Student: The target is a CASTOR ACT domain-containing protein from Archaeoglobales, possibly just one domain of it: MIEFVGEEIEIHPERFAVVKLRSLPDVNYVAVVRNKYYEVVMPEKELVKLEKFVECETGYRLITLDINVPLDVVGYISKVSSALANAKVPILILSLYTDRILVKEEFLDKALSVLKELGFKVRR

The starting binder is a nanobody, numbered sequentially rather than by an antibody scheme: QVQLVESGGGLVRTGGSLRLSCAASGSGSDIDIAKWYRQAPGLQREWIATILSTGLTGYASSVEGRFTGSRENEETVYLYLNNLEPEDTAVYYCEVVLKGSRRAYWGQGTQVTVSS

Computed backbone of the complex, before any changes:
């Protein structure tokens, strides 16, 4: 059983976009997944540099889970995602070395309430 | 049932100005991202401007300093074309992404003709 008491979260001040692209542009991005297309997470302000995109969804906020446990601990992200799902908060998960969650702006307050109930503290 | 309409094109003399409008109508027609393109006869469509919901804008180098994009409201954006030159003659298109949507919508285009 994983307890999150004392673990911190960071709420990034910028808004983010999720963009589907045919080529990877020279922009500041926080995540890229390469499939048939490039699926890219970038600050919304970077959209002014794009000449073209296939799809774009804006209005995301980025939450970093500053988790201080061994990387091989099982069920970590499952507990977080289940709690958010039970509160009907849609999320996108970006979990490599750092666990990050994208939530739509309108769900940010509810997402924070859920994370606080799990024991997380918001880092100022 | 979202419709996107460009307007404001016309014939203008070199050095003149125009204001193009891009208006979305129908249910759920709030514009999130607006982009302007132009296509001159025999050339490829060229991106010229982007206007974000925050009001932040970006421009192609070919028009920067002469063209200004702005938002009128949630459903309408403008492109101000100043100091027009014959090389600006083209059909101008807007492409929008609506709030809550991933898809882009295109208008029919509006003709701008700059005479010497």
């Amino acid at each position: 059983m994983i307890e999150f008491v004392g673990e911190e979260i960071e709420i990034h001040p910028e808004r983010f976009a999720v963009v589907k692209l045919r080529s990877l542009p020279d922009v500041n991005y926080v995540a890229v997944v390469r499939n048939k297309y490039y699926e890219v997470v970038m600050p919304e302000k970077e959209l002014v540099k794009l000449e073209k995109f296939v799809e774009c969804e804006t209005g995301y906020r980025l939450i970093t889970l500053d988790i201080n446990v061994p990387l091989d601990v099982v069920g970590y992200i499952s507990k977080v995602s289940s709690a958010l799902a039970n509160a009907k908060v849609p999320i996108l998960i970006l979990s490599l070395y750092t666990d990050r969650i994208l939530v739509k702006e309108e769900f940010l307050d509810k997402a924070l309430s859920v994370l606080k109930e799990l024991g997380f503290k918001v880092r100022r | 049932q979202v419709q996107l309409v460009e307007s404001g094109g016309g014939l203008v003399r070199t050095g003149g100005s125009l204001r193009l409008s891009c208006a979305a109508s129908g249910s759920g027609s709030d514009i999130d991202i607006a982009k302007w393109y132009r296509q001159a006869p025999g050339l490829q469509r060229e991106w010229i401007a982007t206007i974000l919901s925050t009001g932040l804008t970006g421009y192609a180098s070919s028009v920067e300093g002469r063209f200004t994009g702005s938002r009128e409201n949630e459903e309408t954006v403008y492109l101000y074309l100043n100091n027009l030159e014959p090389e600006d003659t083209a059909v101008y298109y807007c492409e929008v992404v609506l709030k809550g949507s991933r898809r882009a919508y295109w208008g029919q285009g509006t003709q701008v003709t700059v005479s010497s």

Where do they meet?

Tutor: The target offers a helix including E44, K45, L47 and V48, a loop from L50 to F53, a strand from V54 to T58, and R15 on another loop. All structures and outcomes here come from computed predictions, not measurements.

Student: The first candidate makes two binder mutations, S53D in CDR2 and S101F in CDR3. The serines only graze target R15 and C56, respectively. How does it stack up against the start?

Tutor: Roughly level in predicted binding, so neither is kept. D53 forms a salt bridge with target R15 but also nears the negative E44, and the effects may cancel. F101 still only grazes target C56.

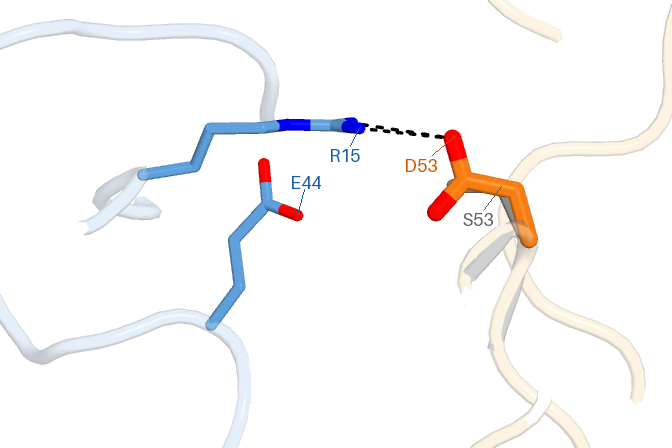
S53D beside target R15 and E44, with the old side chain gray, the new one orange and target residues blue. Throughout, dashed lines are the polar contacts of just the one model drawn; the text counts only contacts that most of the models share.

Student: In CDR2, binder G58 lightly touches target V48. What does G58F do to engagement?

Tutor: Probably weakens it. No reliable pose emerges, so I can only infer that a ring needs more room than glycine's place offers.

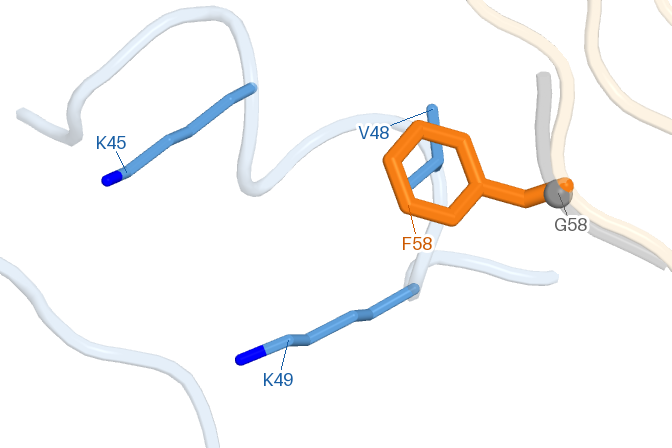
G58F laid onto the earlier design's pose, with target K45, V48 and K49.

Student: Binder I33, in CDR1, packs against target L47, C56 and T58. What would you expect from I33L?

Tutor: Stronger binding, probably, making this the best design so far. L33 shifts onto target F53, and binder L52 and L56 reach target E44, though some backbone hydrogen bonds are lost. Leucine branches farther from the backbone, which may suit this hydrophobic patch.

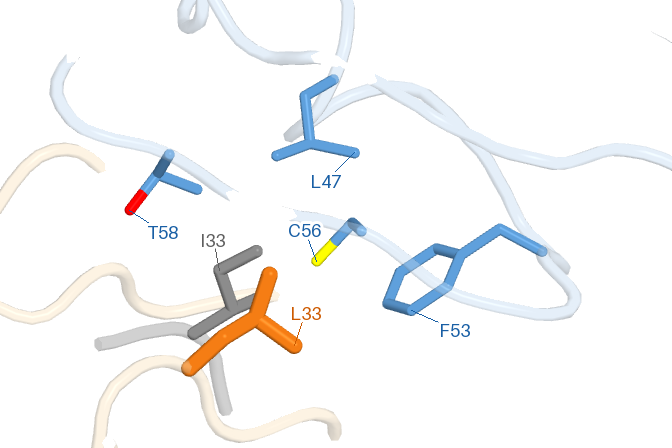
I33L with target L47, F53, C56 and T58.

Student: Binder T50, in CDR2, rests on target V48. Does T50M bind better than the best design so far?

Tutor: No, it is predicted to bind worse. Methionine reaches target L47 and F53 as well as V48, so the contacts don't explain the loss. It may crowd the space.

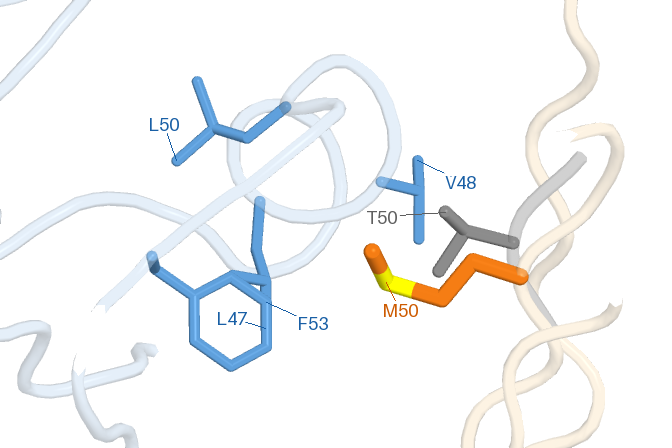
T50M with target L47, V48, L50 and F53.

Student: Nearby, binder L52 packs against target E44 and V48. Does L52N weaken binding?

Tutor: Yes, in the prediction. N52 keeps target V48 but loses E44, and binder L33 leaves target F53. A polar amide is probably a poorer cover for this helix than leucine.

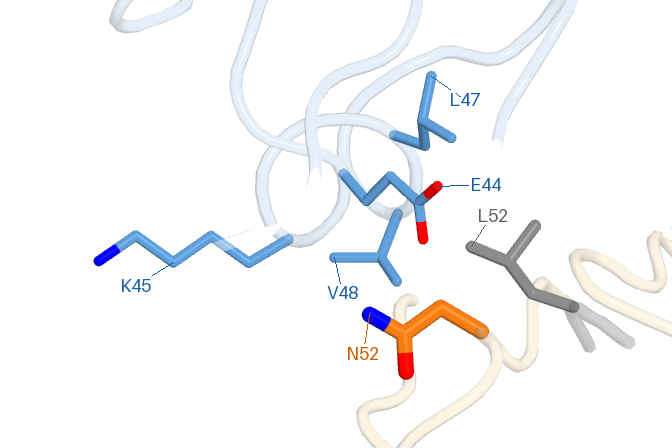
L52N with target E44, K45, L47 and V48.

Student: The next candidate pairs L52S, at that same leucine, with D32E in CDR1, where the aspartate hydrogen-bonds to target T58. How does it compare with the best design so far?

Tutor: It falls behind in predicted binding. E32 keeps that bond and adds a salt bridge to target R15, but approaches the like-charged E44. S52 hardly reaches target V48, and binder L56 loses it. Lost packing would fit the L52N result, though either mutation could be responsible.

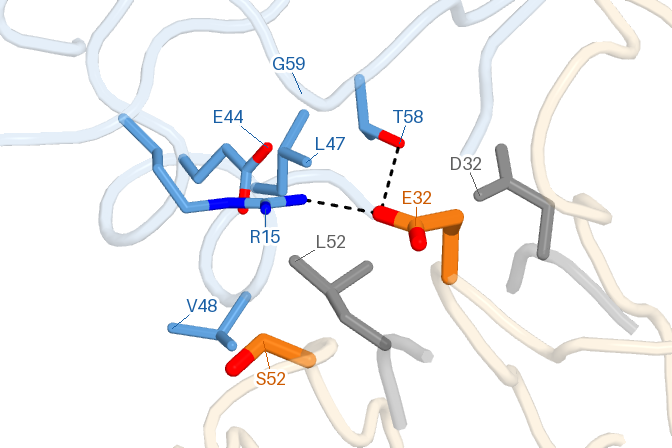
D32E and L52S with target R15, E44, L47, V48, T58 and G59.

Student: Back to binder G58, just brushing target V48. What is your prediction for G58I?

Tutor: Probably much weaker engagement, again without a dependable pose. Both phenylalanine and isoleucine fare poorly, suggesting tight space or a backbone shape that needs glycine.

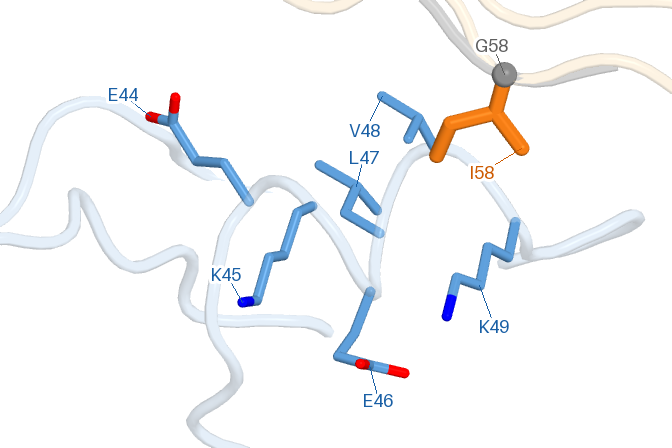
G58I laid onto the earlier design's pose, with target residues E44 through K49.

Student: Binder K35, listed with CDR1, hydrogen-bonds to the backbone of target E51 and packs against F53. What should I expect from K35M?

Tutor: Stronger binding, probably, and it joins I33L in the best design so far. Methionine gives up the hydrogen bond but packs against target E51 and F53, while binder D32 gains a salt bridge to target R15. Covering this loop without burying a charge may help here.

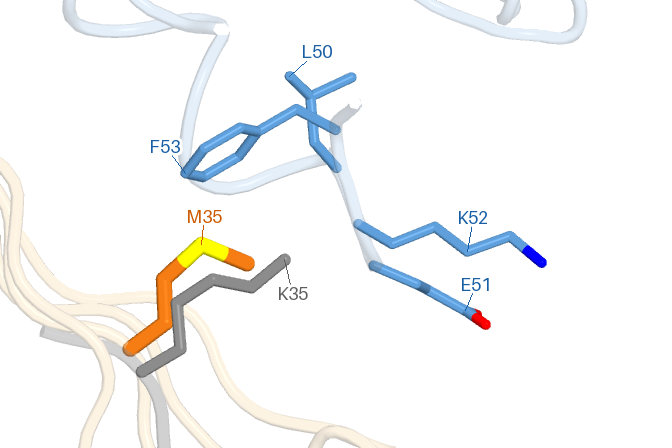
K35M with target L50, E51, K52 and F53.

Student: Now L33I restores isoleucine, alongside V97W in CDR3. Binder L33 currently touches target L47 and F53, and binder V97 touches F53. Does this candidate bind better?

Tutor: Yes, it is predicted to, and both are carried forward. I33 keeps the same partners, while W97 spreads across target F53, V54, E55 and C56. The broad ring lying along the strand is the likelier cause, although this pair alone cannot establish that.

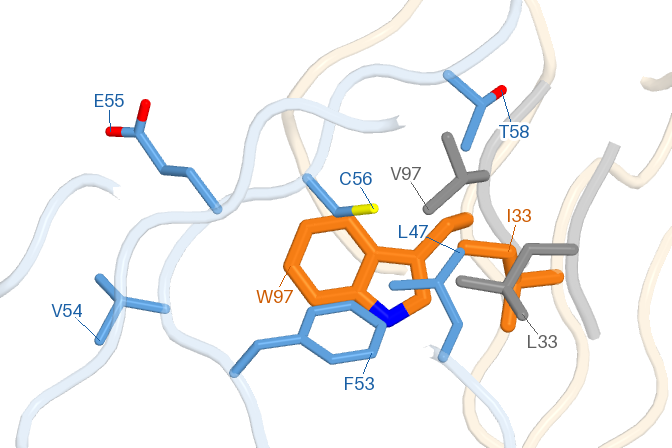
V97W and L33I with target L47, F53, V54, E55, C56 and T58.

Student: Binder D32 hydrogen-bonds to target T58 and packs against it, while binder M35 rests on target F53. Do D32L and M35K together weaken binding?

Tutor: Yes, the prediction is weaker. K35 hydrogen-bonds to the backbone of target L50 and E51 and keeps F53, but L32 scarcely touches target T58. Losing that polar link may matter, though the two effects aren't separated.

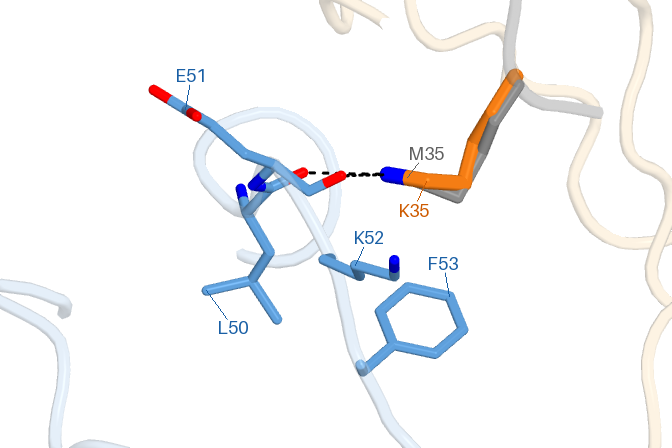
M35K with target L50, E51, K52 and F53.

Student: Binder W97 covers target F53 through C56. How does W97I stack up against the best design so far?

Tutor: Far behind in predicted binding. Isoleucine keeps target F53 and C56 but loses V54 and E55. This single mutation isolates the tryptophan and suggests that its broad, flat surface matters beyond simply being hydrophobic.

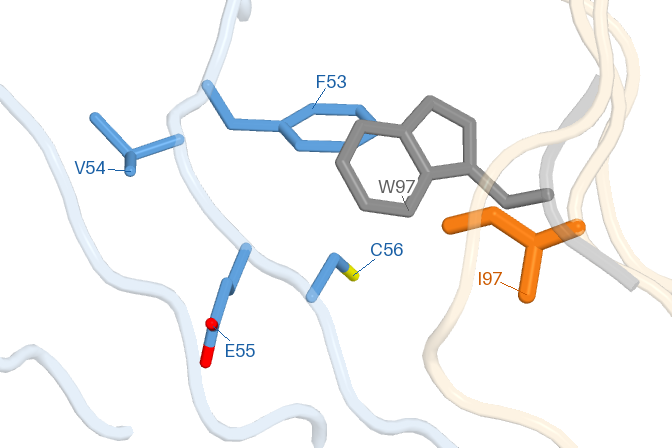
W97I with target F53, V54, E55 and C56.

Student: Next come L56I in CDR2, with S101A and R102K in CDR3. Binder L56 packs against target K45 and V48, and binder S101 grazes target C56. Binder R102 forms a salt bridge with target E55 and leans on E57. What happens to engagement?

Tutor: Probably little change, and none is kept. I56 retains only target V48, A101 still grazes target C56, and K102 leans on target E57 without the E55 bridge. These conservative swaps seem tolerated together.

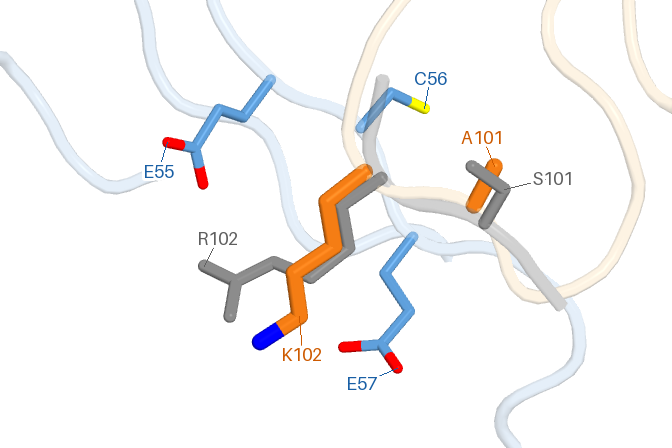
R102K and S101A with target E55, C56 and E57.

Student: Another candidate combines M35K, L98F and R102K. Binder M35 touches target F53, binder R102 meets target E55 and E57, and binder L98, in CDR3, has no lasting target contact. What would you expect?

Tutor: Stronger binding, probably, and all three enter the best design so far. K35 regains hydrogen bonds to the backbone of target L50 and E51, and K102 forms a salt bridge with target E57. Binder L52 and L56 return to target E44. F98 makes no lasting contact, so any effect is likely indirect. None earns individual credit, especially as methionine previously beat lysine at binder position 35.

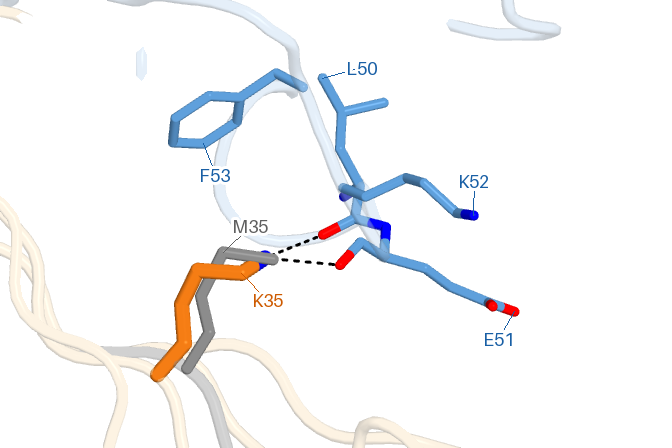
M35K with target L50, E51, K52 and F53.

Student: Binder W97 now packs against target F53 and E55, while binder G28 in CDR1 and K99 in CDR3 have no stable contacts. Is binding better with G28D, W97K and K99R?

Tutor: No, it is modelled as worse. K97 hydrogen-bonds to the backbone of target C56 and forms a salt bridge with E57, but abandons F53 and E55. Binder D28 and R99 stay unengaged. Losing the ring is the likeliest cause, given W97I.

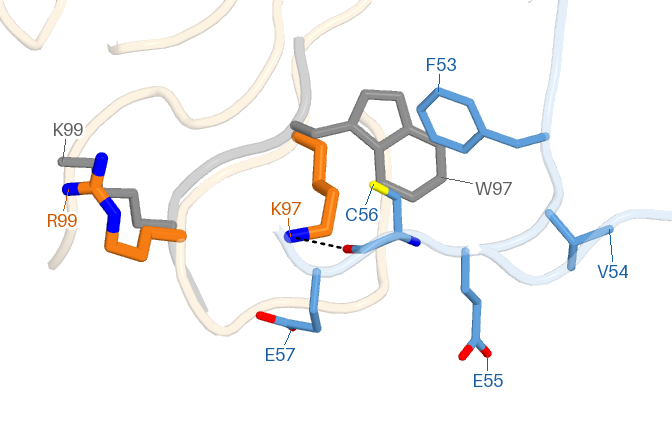
W97K and K99R with target F53, V54, E55, C56 and E57.

Student: Binder D32 still hydrogen-bonds to target T58. Does D32Y make a weaker binder?

Tutor: Yes, far weaker by prediction. Tyrosine hydrogen-bonds to target R15 and E44 and packs against E44 and T58, which looks favorable. However, the hydrogen bond to T58 disappears, and binder L52 and L56 lose target E44. The ring may disturb their fit against the helix.

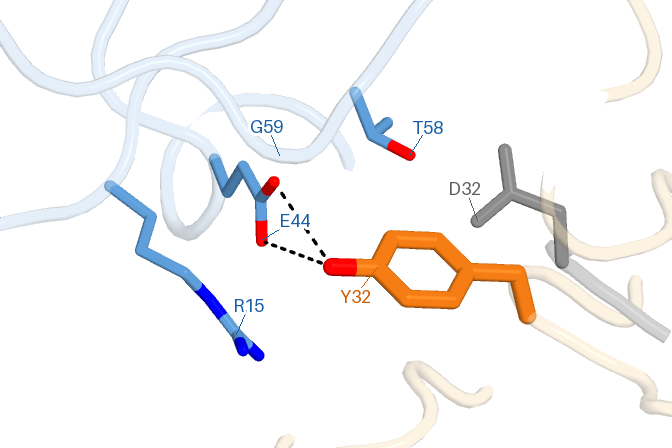
D32Y with target R15, E44, T58 and G59.

Student: Binder I33 packs against target F53, C56 and T58, and binder K102 pairs with target E57. Where do I33F and K102E stand against the best design so far?

Tutor: Far behind in the prediction, with no trustworthy pose. Phenylalanine may overfill the space, and glutamate would be expected to repel target E55 and E57. Either or both could be responsible.

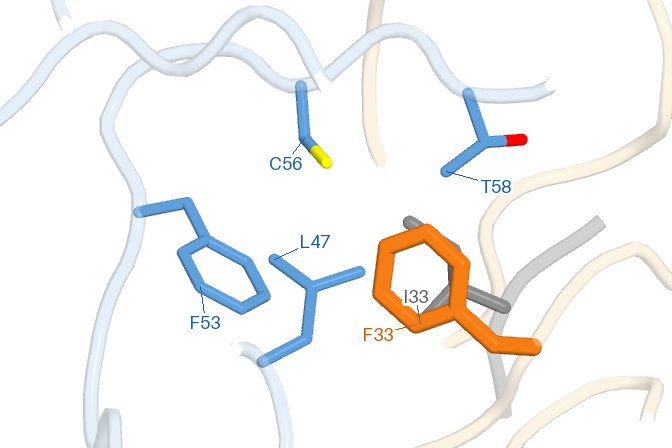
I33F with target L47, F53, C56 and T58.

Student: Consider I33T at that same isoleucine, plus D32E at the aspartate bonded to target T58. What is the predicted consequence?

Tutor: Probably much weaker engagement. E32 keeps the bond and gains a salt bridge to target R15, again near E44. T33 only skims target L47 and F53, and binder L52 and L56 lose target E44. A small, polar threonine may underfill the patch, but D32E is never tried alone, so the blame is uncertain.

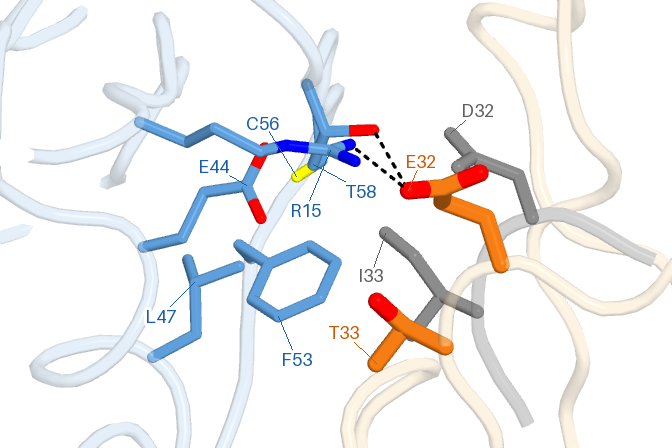
I33T and D32E with target R15, E44, L47, F53, C56 and T58.

Student: Which design is best overall?

Tutor: The one reached with M35K, L98F and R102K: QVQLVESGGGLVRTGGSLRLSCAASGSGSDIDIAKWYRQAPGLQREWIATILSTGLTGYASSVEGRFTGSRENEETVYLYLNNLEPEDTAVYYCEVWFKGSKRAYWGQGTQVTVSS

Because positions 33 and 35 revert, it differs from the start only by V97W, L98F and R102K. Its predicted binding is far better, with moderate confidence in the interface.

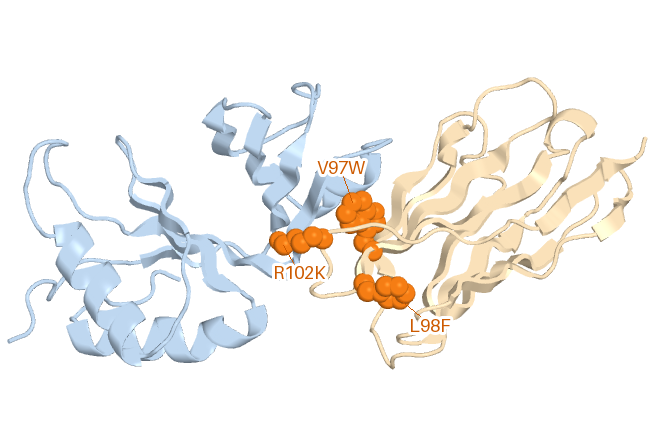
The final complex, with the target pale blue, the binder pale orange and side chains that differ from the start as orange spheres.

Student: So what does this target want from a binder?

Tutor: The predictions favor hydrophobic packing of the right size, edged with polar contacts. At binder position 97, they favor tryptophan over target F53 and the adjoining strand. Position 33 suits isoleucine or leucine, and position 52 suits leucine against the helix at target V48, alongside binder T50 and L56. Binder framework residues Y37 and W47 also meet target E51, but are never varied.

At the edges, the favored designs keep binder D32 bonded to target T58, and lysine or arginine at binder position 102 facing target E55 and E57. Binder position 35 accepts lysine or methionine beside target F53, depending on context.

The predictions argue against bulk at binder G58, methionine at 50, tyrosine at 32, polar replacements at 52 and giving up W97. Less certainly, they disfavor threonine or phenylalanine at 33 and a negative charge at 102. Extra contacts alone are a poor guide: candidates that add an acid reaching target R15 also bring it near E44, and none of those improves predicted binding.